User: The target is a DUF3558 domain-containing protein from Saccharopolyspora: MTRFGAARLGLVGLAVAASLAACGQGEQVASPKDPSNESPCDLVPSQTIHELGFHEAGEETTDGCTWKSAGGGVELAVGVEPERSVQDFRDEAAKYSDFGELTVGEHPAVRANSGDPKADGKCELVVAANAEQAVSAKAKIPSGATADPCALAQRALDAAVPSWPAAE

The starting design is a 65-residue minibinder: QLAAEIAETEYYIYMLKKIIRYIKNNNDGGVSEKEKLKALRIAIRMLLKYRKRLRELEEELAAAQ

Co-folded model of the target and the binder:
Amino acid sequence: MTRFGAARLGLVGLAVAASLAACGQGEQVASPKDPSNESPCDLVPSQTIHELGFHEAGEETTDGCTWKSAGGGVELAVGVEPERSVQDFRDEAAKYSDFGELTVGEHPAVRANSGDPKADGKCELVVAANAEQAVSAKAKIPSGATADPCALAQRALDAAVPSWPAAE
Amino acid sequence: QLAAEIAETEYYIYMLKKIIRYIKNNNDGGVSEKEKLKALRIAIRMLLKYRKRLRELEEELAAAQ
């Protein structure tokens, strides 16, 4: 009788489950990767880092690895997202004023930002390494510049994803 | 029995999330930044292992239903 009283436990979700199938809530990734054993500053190939204009060594932080241009105006931060999958970001889409689906390195990804990336000069992309694990790339450029911070993050991840070990 | 394994795995995930957030936000002395980052990497790897385990258990439970 009180299954609706426990509906916060997922009864509403069960009403939709007929169209979702089994454990299909997981991300479908054709070639799953496991970047979790990589040092954060190895997540993006060094050749790619140099091609993107970063000639200083990356600095490991609690959020991953950060590279800065010589003038400090351009930054790229890449790190494993330990607590959220890409699906979790989708579930929180309403919290982001800039949210969208895309493909990065042939893997599912989302753009998830609280502001306007071109106006703010900041963009976060989150790519699925596998069904449970995501990697975040955050790019920053001087605000008002004509460069696209989302393109910078995407170029980094397009090269990074194929470099990661297979999850198997 | 599967329900018990799921609950235990969920508890470890909960505790590991708290540990990770504590490590990230705590600037206490007593450990170097290098040791803090090493501990964080270990905790993140453990969390990802348990999240994978939880998915496997939930798939097993769904298959038994």
């Amino acid at each position: 009788m009180t299954r609706f009283g426990a509906a916060r436990l997922g009864l509403v979700g069960l009403a939709v489950a007929a169209s979702l199938a089994a454990c299909g809530q997981g991300e479908q990734v054709a070639s799953p990767k496991d970047p979790s054993n990589e040092s954060p500053c190895d997540l993006v190939p060094s050749q790619t880092i140099h091609e993107l204009g970063f000639h200083e060594a990356g600095e490991e932080t609690t959020d991953g690895c950060t590279w800065k241009s010589a003038g400090g105006g351009v930054e790229l931060a890449v790190g494993v997202e330990p607590e959220r999958s890409v699906q979790d970001f989708r579930d929180e889409a309403a919290k982001y004023s800039d949210f969208g689906e895309l493909t990065v390195g042939e893997h599912p990804a989302v753009r998830a930002n609280s502001g306007d990336p071109k106006a703010d000069g900041k963009c976060e992309l989150v790519v699925a390494a596998n069904a449970e694990q995501a990697v975040s790339a955050k790019a920053k450029i001087p605000s008002g510049a004509t460069a696209d911070p989302c393109a910078l993050a995407q170029r980094a991840l397009d090269a990074a994803v194929p470099s990661w070990p297979a999850a198997e | 029995q599967l329900a018990a394994e799921i609950a235990e795995t969920e508890y470890y995930i909960y505790m590991l999330k708290k540990i990770i957030r504590y490590i990230k936000n705590n600037n206490d002395g007593g450990v170097s930044e290098k040791e803090k980052l090493k501990a964080l990497r270990i905790a993140i790897r453990m969390l990802l292992k348990y999240r994978k385990r939880l998915r496997e258990l939930e798939e097993e439970l769904a298959a038994a239903q």

What is the site like?

Reply: It is mostly loops, rich in acidic residues such as Asp34, Glu60, Asp63, Glu83 and Glu132. The starting binder cannot be placed on it reliably. All structures and binding changes here come from prediction, not measurement.

User: Should I expect Ala3→Leu/Leu37→Phe in the binder to leave binding intact, or change it?

Reply: Change it, for the worse, by prediction. Both side chains grow, at position 3 in the first helix and 37 in the second, but neither design has a dependable pose to explain the loss.

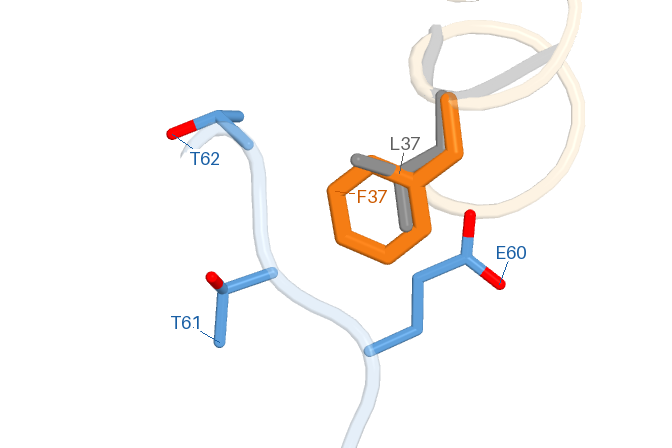
Leu37→Phe by target Glu60, Thr61 and Thr62, with the old side chain gray, the new orange and the target's residues blue. Dashes in these pictures mark polar contacts in a single prediction; the discussion ignores those that don't recur across predictions.

User: Would Leu37→Phe/Leu47→Phe make the binder better?

Reply: Probably not; it looks worse. Two second-helix leucines become aromatic, and the placement stays too uncertain to say why that hurts.

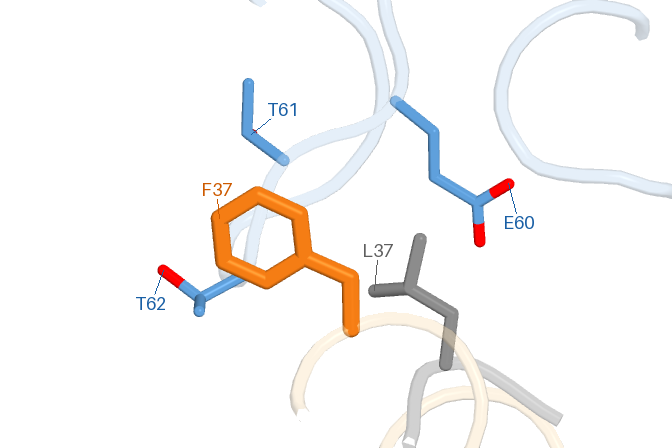
Leu37→Phe beside target Glu60, Thr61 and Thr62.

User: Which binds more tightly, Glu33→Lys/Leu37→Phe or the running best?

Reply: Neither; they are predicted to be about equivalent. A positive charge on the second helix might suit an acidic target, but no clear pose emerges. The starting design remains the running best.

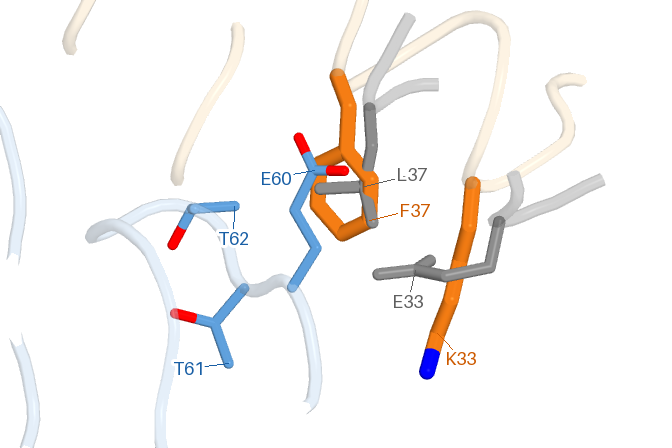
Glu33→Lys/Leu37→Phe with target Glu60, Thr61 and Thr62.

User: Is it correct that Leu48→Ala/Ala64→Leu outperforms the running best?

Reply: Yes, in the prediction, and it becomes the running best. The binder now has a defined pose, with Ala48 in its second helix against target Gln133, while Leu64 makes no consistent contact. The smaller alanine plausibly lets the helix sit closer, though neither mutation is tested alone.

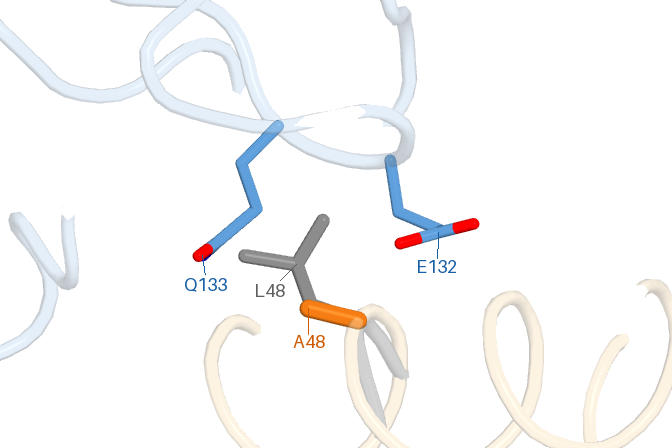
Leu48→Ala beside target Glu132 and Gln133.

User: Should I expect Tyr14→Phe/Arg55→Met to change binding?

Reply: Yes, it is predicted to be far worse. Binder Arg55, in the second helix, forms a salt bridge with target Glu132 that neutral methionine cannot make. Tyr14, in the first helix, has no lasting contact to lose. The mutant has no reliable pose, perhaps for want of that bridge.

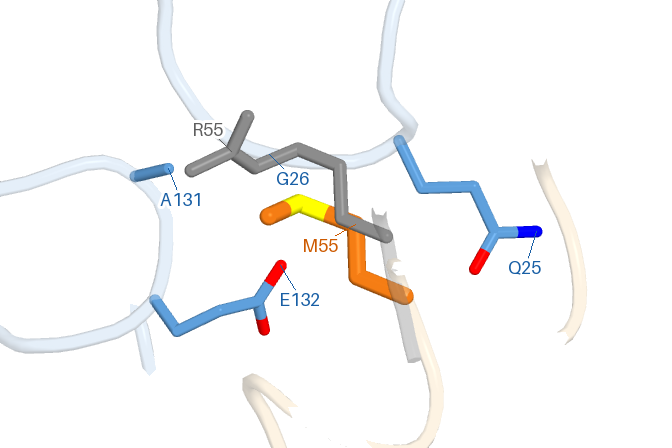
Arg55→Met with target Ala131 and Glu132.

User: Would Ile20→Thr/Leu40→Gln improve the binder?

Reply: Probably not; it looks worse. Ile20 in the binder's first helix rests on target Pro82, and Leu40 in its second on target Thr62. Polar replacements probably weaken this hydrophobic packing, and the pose becomes uncertain.

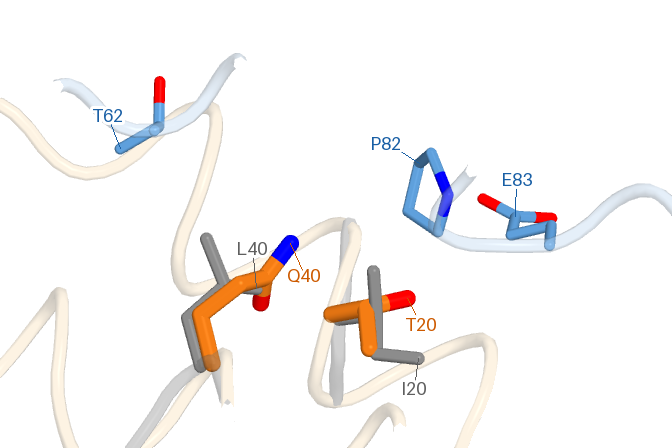
Ile20→Thr/Leu40→Gln with target Thr62, Pro82 and Glu83.

User: Compare Arg51→Ala/Glu58→Tyr with the running best: which binds more tightly?

Reply: The running best is expected to. Binder Arg51 hydrogen-bonds to the target's Glu83 backbone, pairs with its Asp88 and lies against its Glu132. Alanine keeps only the last contact, the pose shifts, and binder Lys52 loses its packing on Glu132. Neither residue at binder position 58 engages the target steadily, so the missing arginine is the likelier cause.

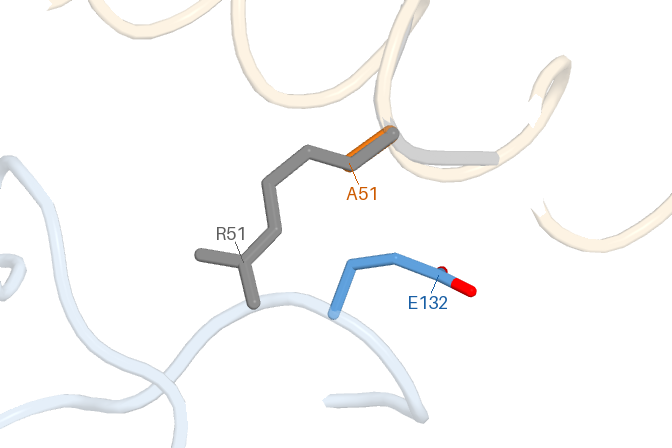
Arg51→Ala beside target Glu132.

User: Is it correct that Ala48→Met/Lys52→Arg beats the running best?

Reply: No; it is predicted to fall far short. Binder Ala48 and Lys52 sit against target Gln133 and Glu132 respectively, and the mutant has no settled pose. Methionine may crowd a tight spot, but the arginine could also contribute.

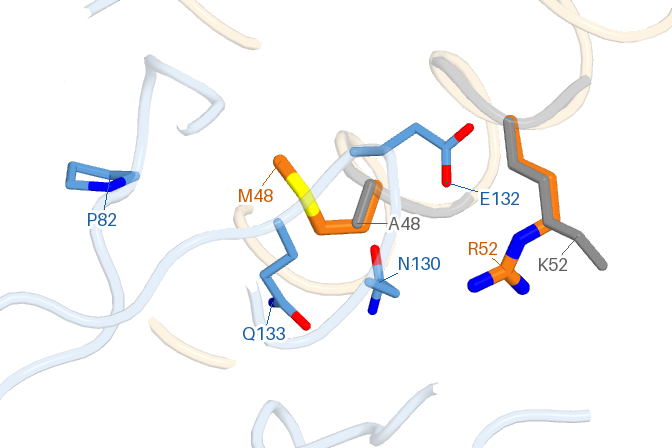
Ala48→Met/Lys52→Arg with target Glu132 and Gln133.

User: Does Ala48→Leu/Lys52→Arg leave binding intact, or change it?

Reply: It changes predicted binding, much for the worse. With the original leucine back in place of the alanine facing target Gln133, the placement is again unreliable. That fits a size limit, although this mutant shares Lys52→Arg with the previous one.

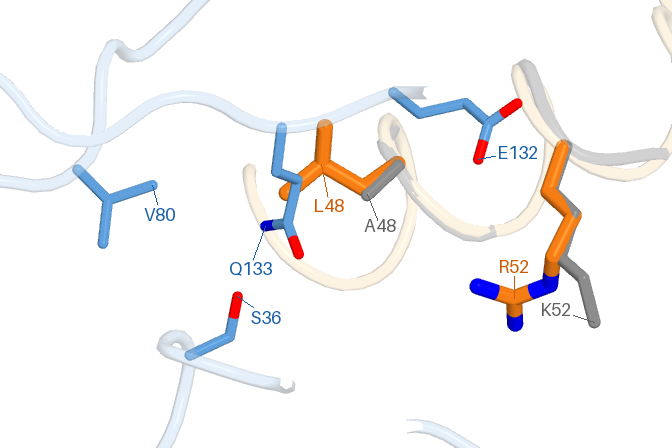
Ala48→Leu/Lys52→Arg with target Val80, Glu132 and Gln133.

User: Would Ile13→Val/Lys52→Tyr make the binder better?

Reply: Probably not; it looks worse. Binder Lys52 lies along target Glu132, whereas tyrosine only grazes the target's Glu132 and Glu168 and offers them no positive charge. Position 13 has no steady contact either way. Binder Arg51 gains a salt bridge and a backbone hydrogen bond with Glu132, while binder Lys17 loses its packing against target Glu83.

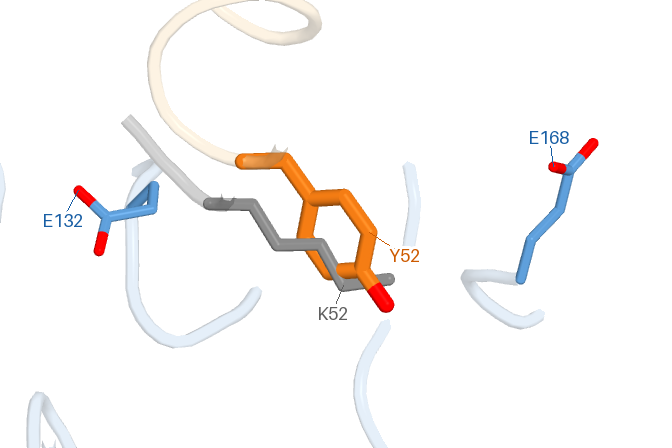
Lys52→Tyr beside target Glu132 and Glu168.

User: Which binds more tightly, Glu10→Ser/Ile44→Trp or the running best?

Reply: The running best, by a wide predicted margin. Binder Ile44 nestles against target Val80 and Pro82, a hydrophobic patch where tryptophan is probably too bulky. Binder Glu10 has no regular partner, and the mutant cannot be placed with confidence.

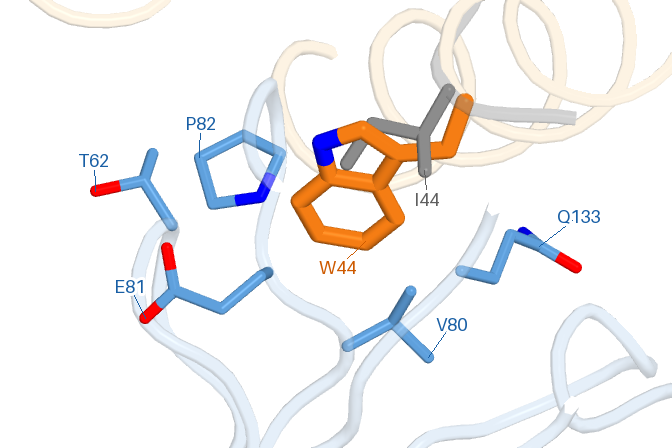
Ile44→Trp with target Val80, Glu81 and Pro82.

User: Is it correct that Tyr14→Asp/Leu47→Phe outperforms the running best?

Reply: Yes, by prediction, so both mutations carry forward. Binder Leu47 only brushes target Pro82 and Glu83, whereas phenylalanine packs against Glu83. The pose shifts, and binder Lys17 loses its packing there. Position 14 has no steady contact before or after, so the ring's broader surface may explain the gain, though it is not isolated.

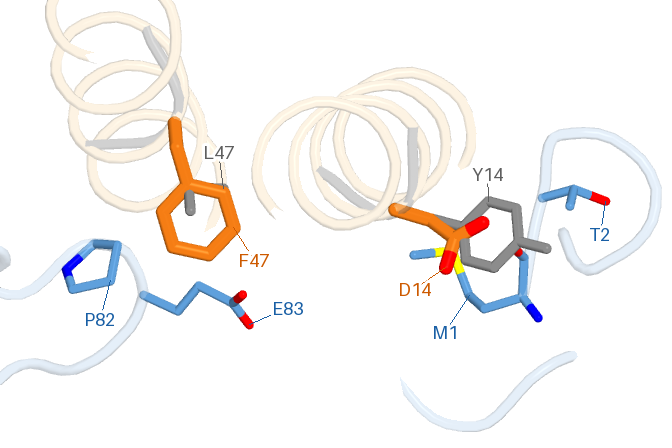
Tyr14→Asp/Leu47→Phe with target Met1, Thr2, Pro82 and Glu83.

User: Should I expect Asp14→Tyr/Arg55→His to change binding?

Reply: Yes, the prediction is far worse, with no dependable pose. Binder Asp14 has no stable contact, but Arg55 pairs with target Glu132. Histidine, shorter and mostly neutral, probably cannot sustain that salt bridge.

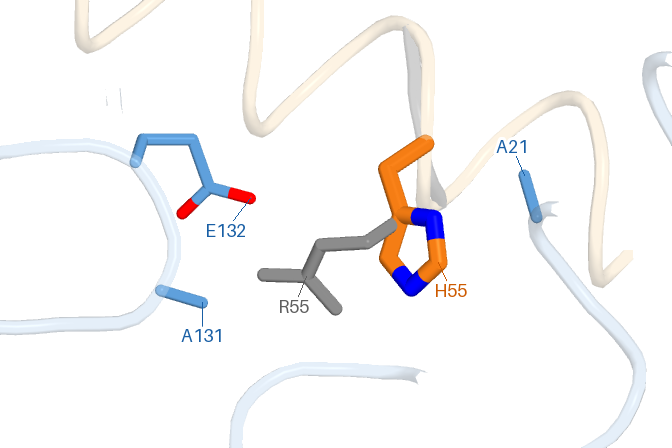
Arg55→His with target Ala131 and Glu132.

User: Would Ala7→Leu/Ala48→Tyr improve the binder?

Reply: Probably not; it looks far worse. Like alanine, Tyr48 touches target Gln133, and it adds packing on target Glu132 and hydrogen bonds to the backbone of target Glu81 and Arg84. Binder Arg45 gains a hydrogen bond to target Ser36, while position 7 stays unengaged. These contacts don't explain the loss, though the pose shifts, perhaps unfavorably, around the ring.

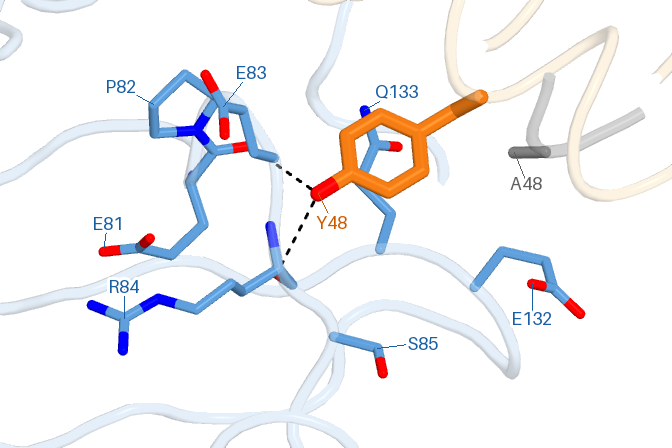
Ala48→Tyr among target Glu81, Arg84, Glu132 and Gln133.

User: Compare Arg55→Lys/Leu61→Pro with the running best: which binds more tightly?

Reply: The running best is predicted to, by far. The mutant has no clear pose. Lysine keeps the charge but may not reproduce arginine's bridge to target Glu132. Binder Leu61 has no steady contact, yet proline there could disrupt the second helix, so either mutation may be responsible.

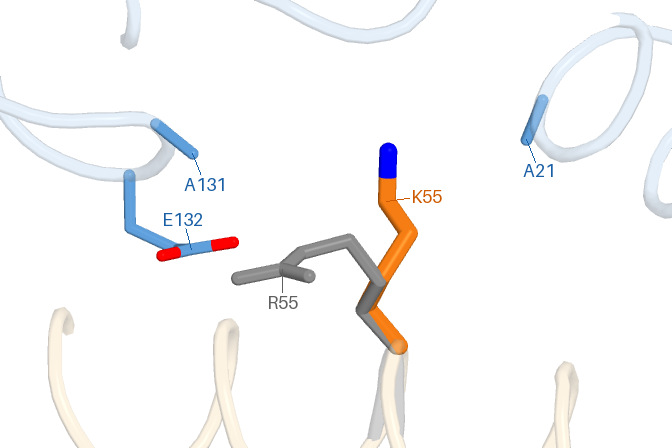
Arg55→Lys with target Ala131 and Glu132.

User: Is it correct that Glu10→Tyr/Lys17→His beats the running best?

Reply: Yes, in the prediction, and it becomes the running best. In the binder's first helix, Lys17 hardly reaches target Glu83, whereas histidine hydrogen-bonds to it and packs against it. Tyr10 skims target Phe4 and Arg8, where glutamate had no steady contact. The pose shifts, costing binder Arg21 its salt bridge to Glu83 and binder Arg45 its hydrogen bond to the target's Ser36 backbone. The histidine's contacts may outweigh those losses, and shedding a negative charge may also help.

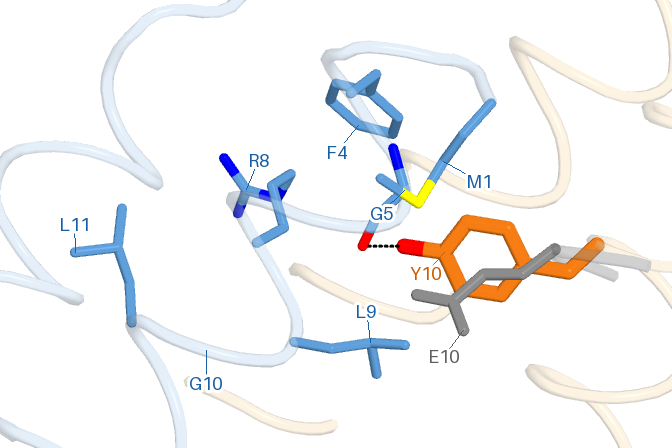
Glu10→Tyr with target Phe4 and Arg8.

User: Should I expect His17→Lys/Phe47→Leu to leave binding intact?

Reply: No, it is predicted to be far worse. Binder Lys17 still lies against target Glu83 but lacks the hydrogen bond, and Leu47 only grazes target Pro82 and Glu83. In the shifted pose, binder Arg21 regains its bridge to Glu83, while binder Arg41 loses its packing on target Ser39. The two rings together seem to suit this loop better.

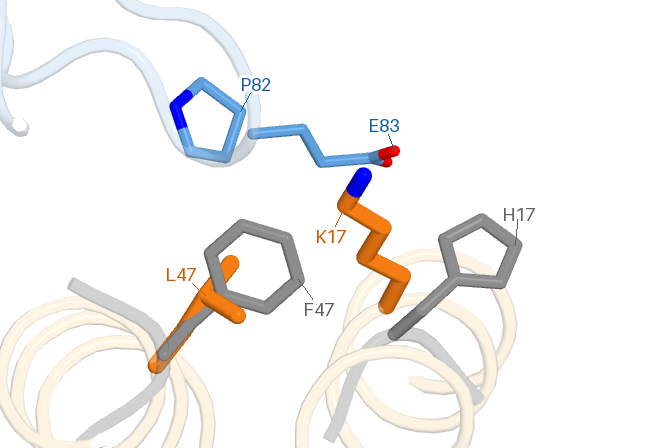
His17→Lys/Phe47→Leu with target Pro82 and Glu83.

User: Which design is best overall?

Reply: The one carrying Glu10→Tyr/Tyr14→Asp/Lys17→His/Leu47→Phe/Leu48→Ala/Ala64→Leu, which has a confidently modelled interface and is predicted to bind far better than the start: QLAAEIAETYYYIDMLHKIIRYIKNNNDGGVSEKEKLKALRIAIRMFAKYRKRLRELEEELAALQ

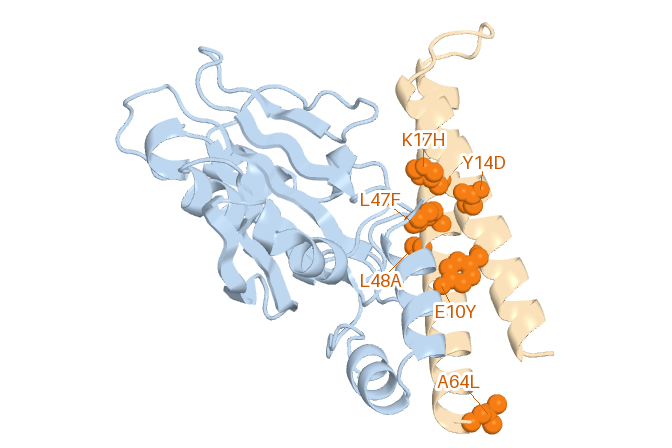
The final complex, with the target pale blue, the binder pale orange and side chains that differ from the start as orange spheres.

User: What does this target want from a binder?

Reply: The predictions favor positive side chains around a hydrophobic center, mostly on the second helix. Binder Lys24, Arg41, Arg45, Arg51, Lys52 and Arg55 pair with target Asp63, Glu60, Asp34, Asp88, Glu168 and Glu132, respectively. Aliphatic binder residues supply packing: Leu37 and Leu40 around target Thr62, and Ile44 on target Pro82. Target Glu83 is best met by a hydrogen-bonding histidine at 17 together with phenylalanine at 47, and target Gln133 by a small alanine at 48.

Because the mutations come in pairs, each preference is an inference. The predictions argue against bulk at binder positions 44 and 48, polar residues at 20 and 40, proline within the helix, and replacing Arg51, Lys52 or Arg55. Phenylalanine at 37 shows no benefit in the starting design.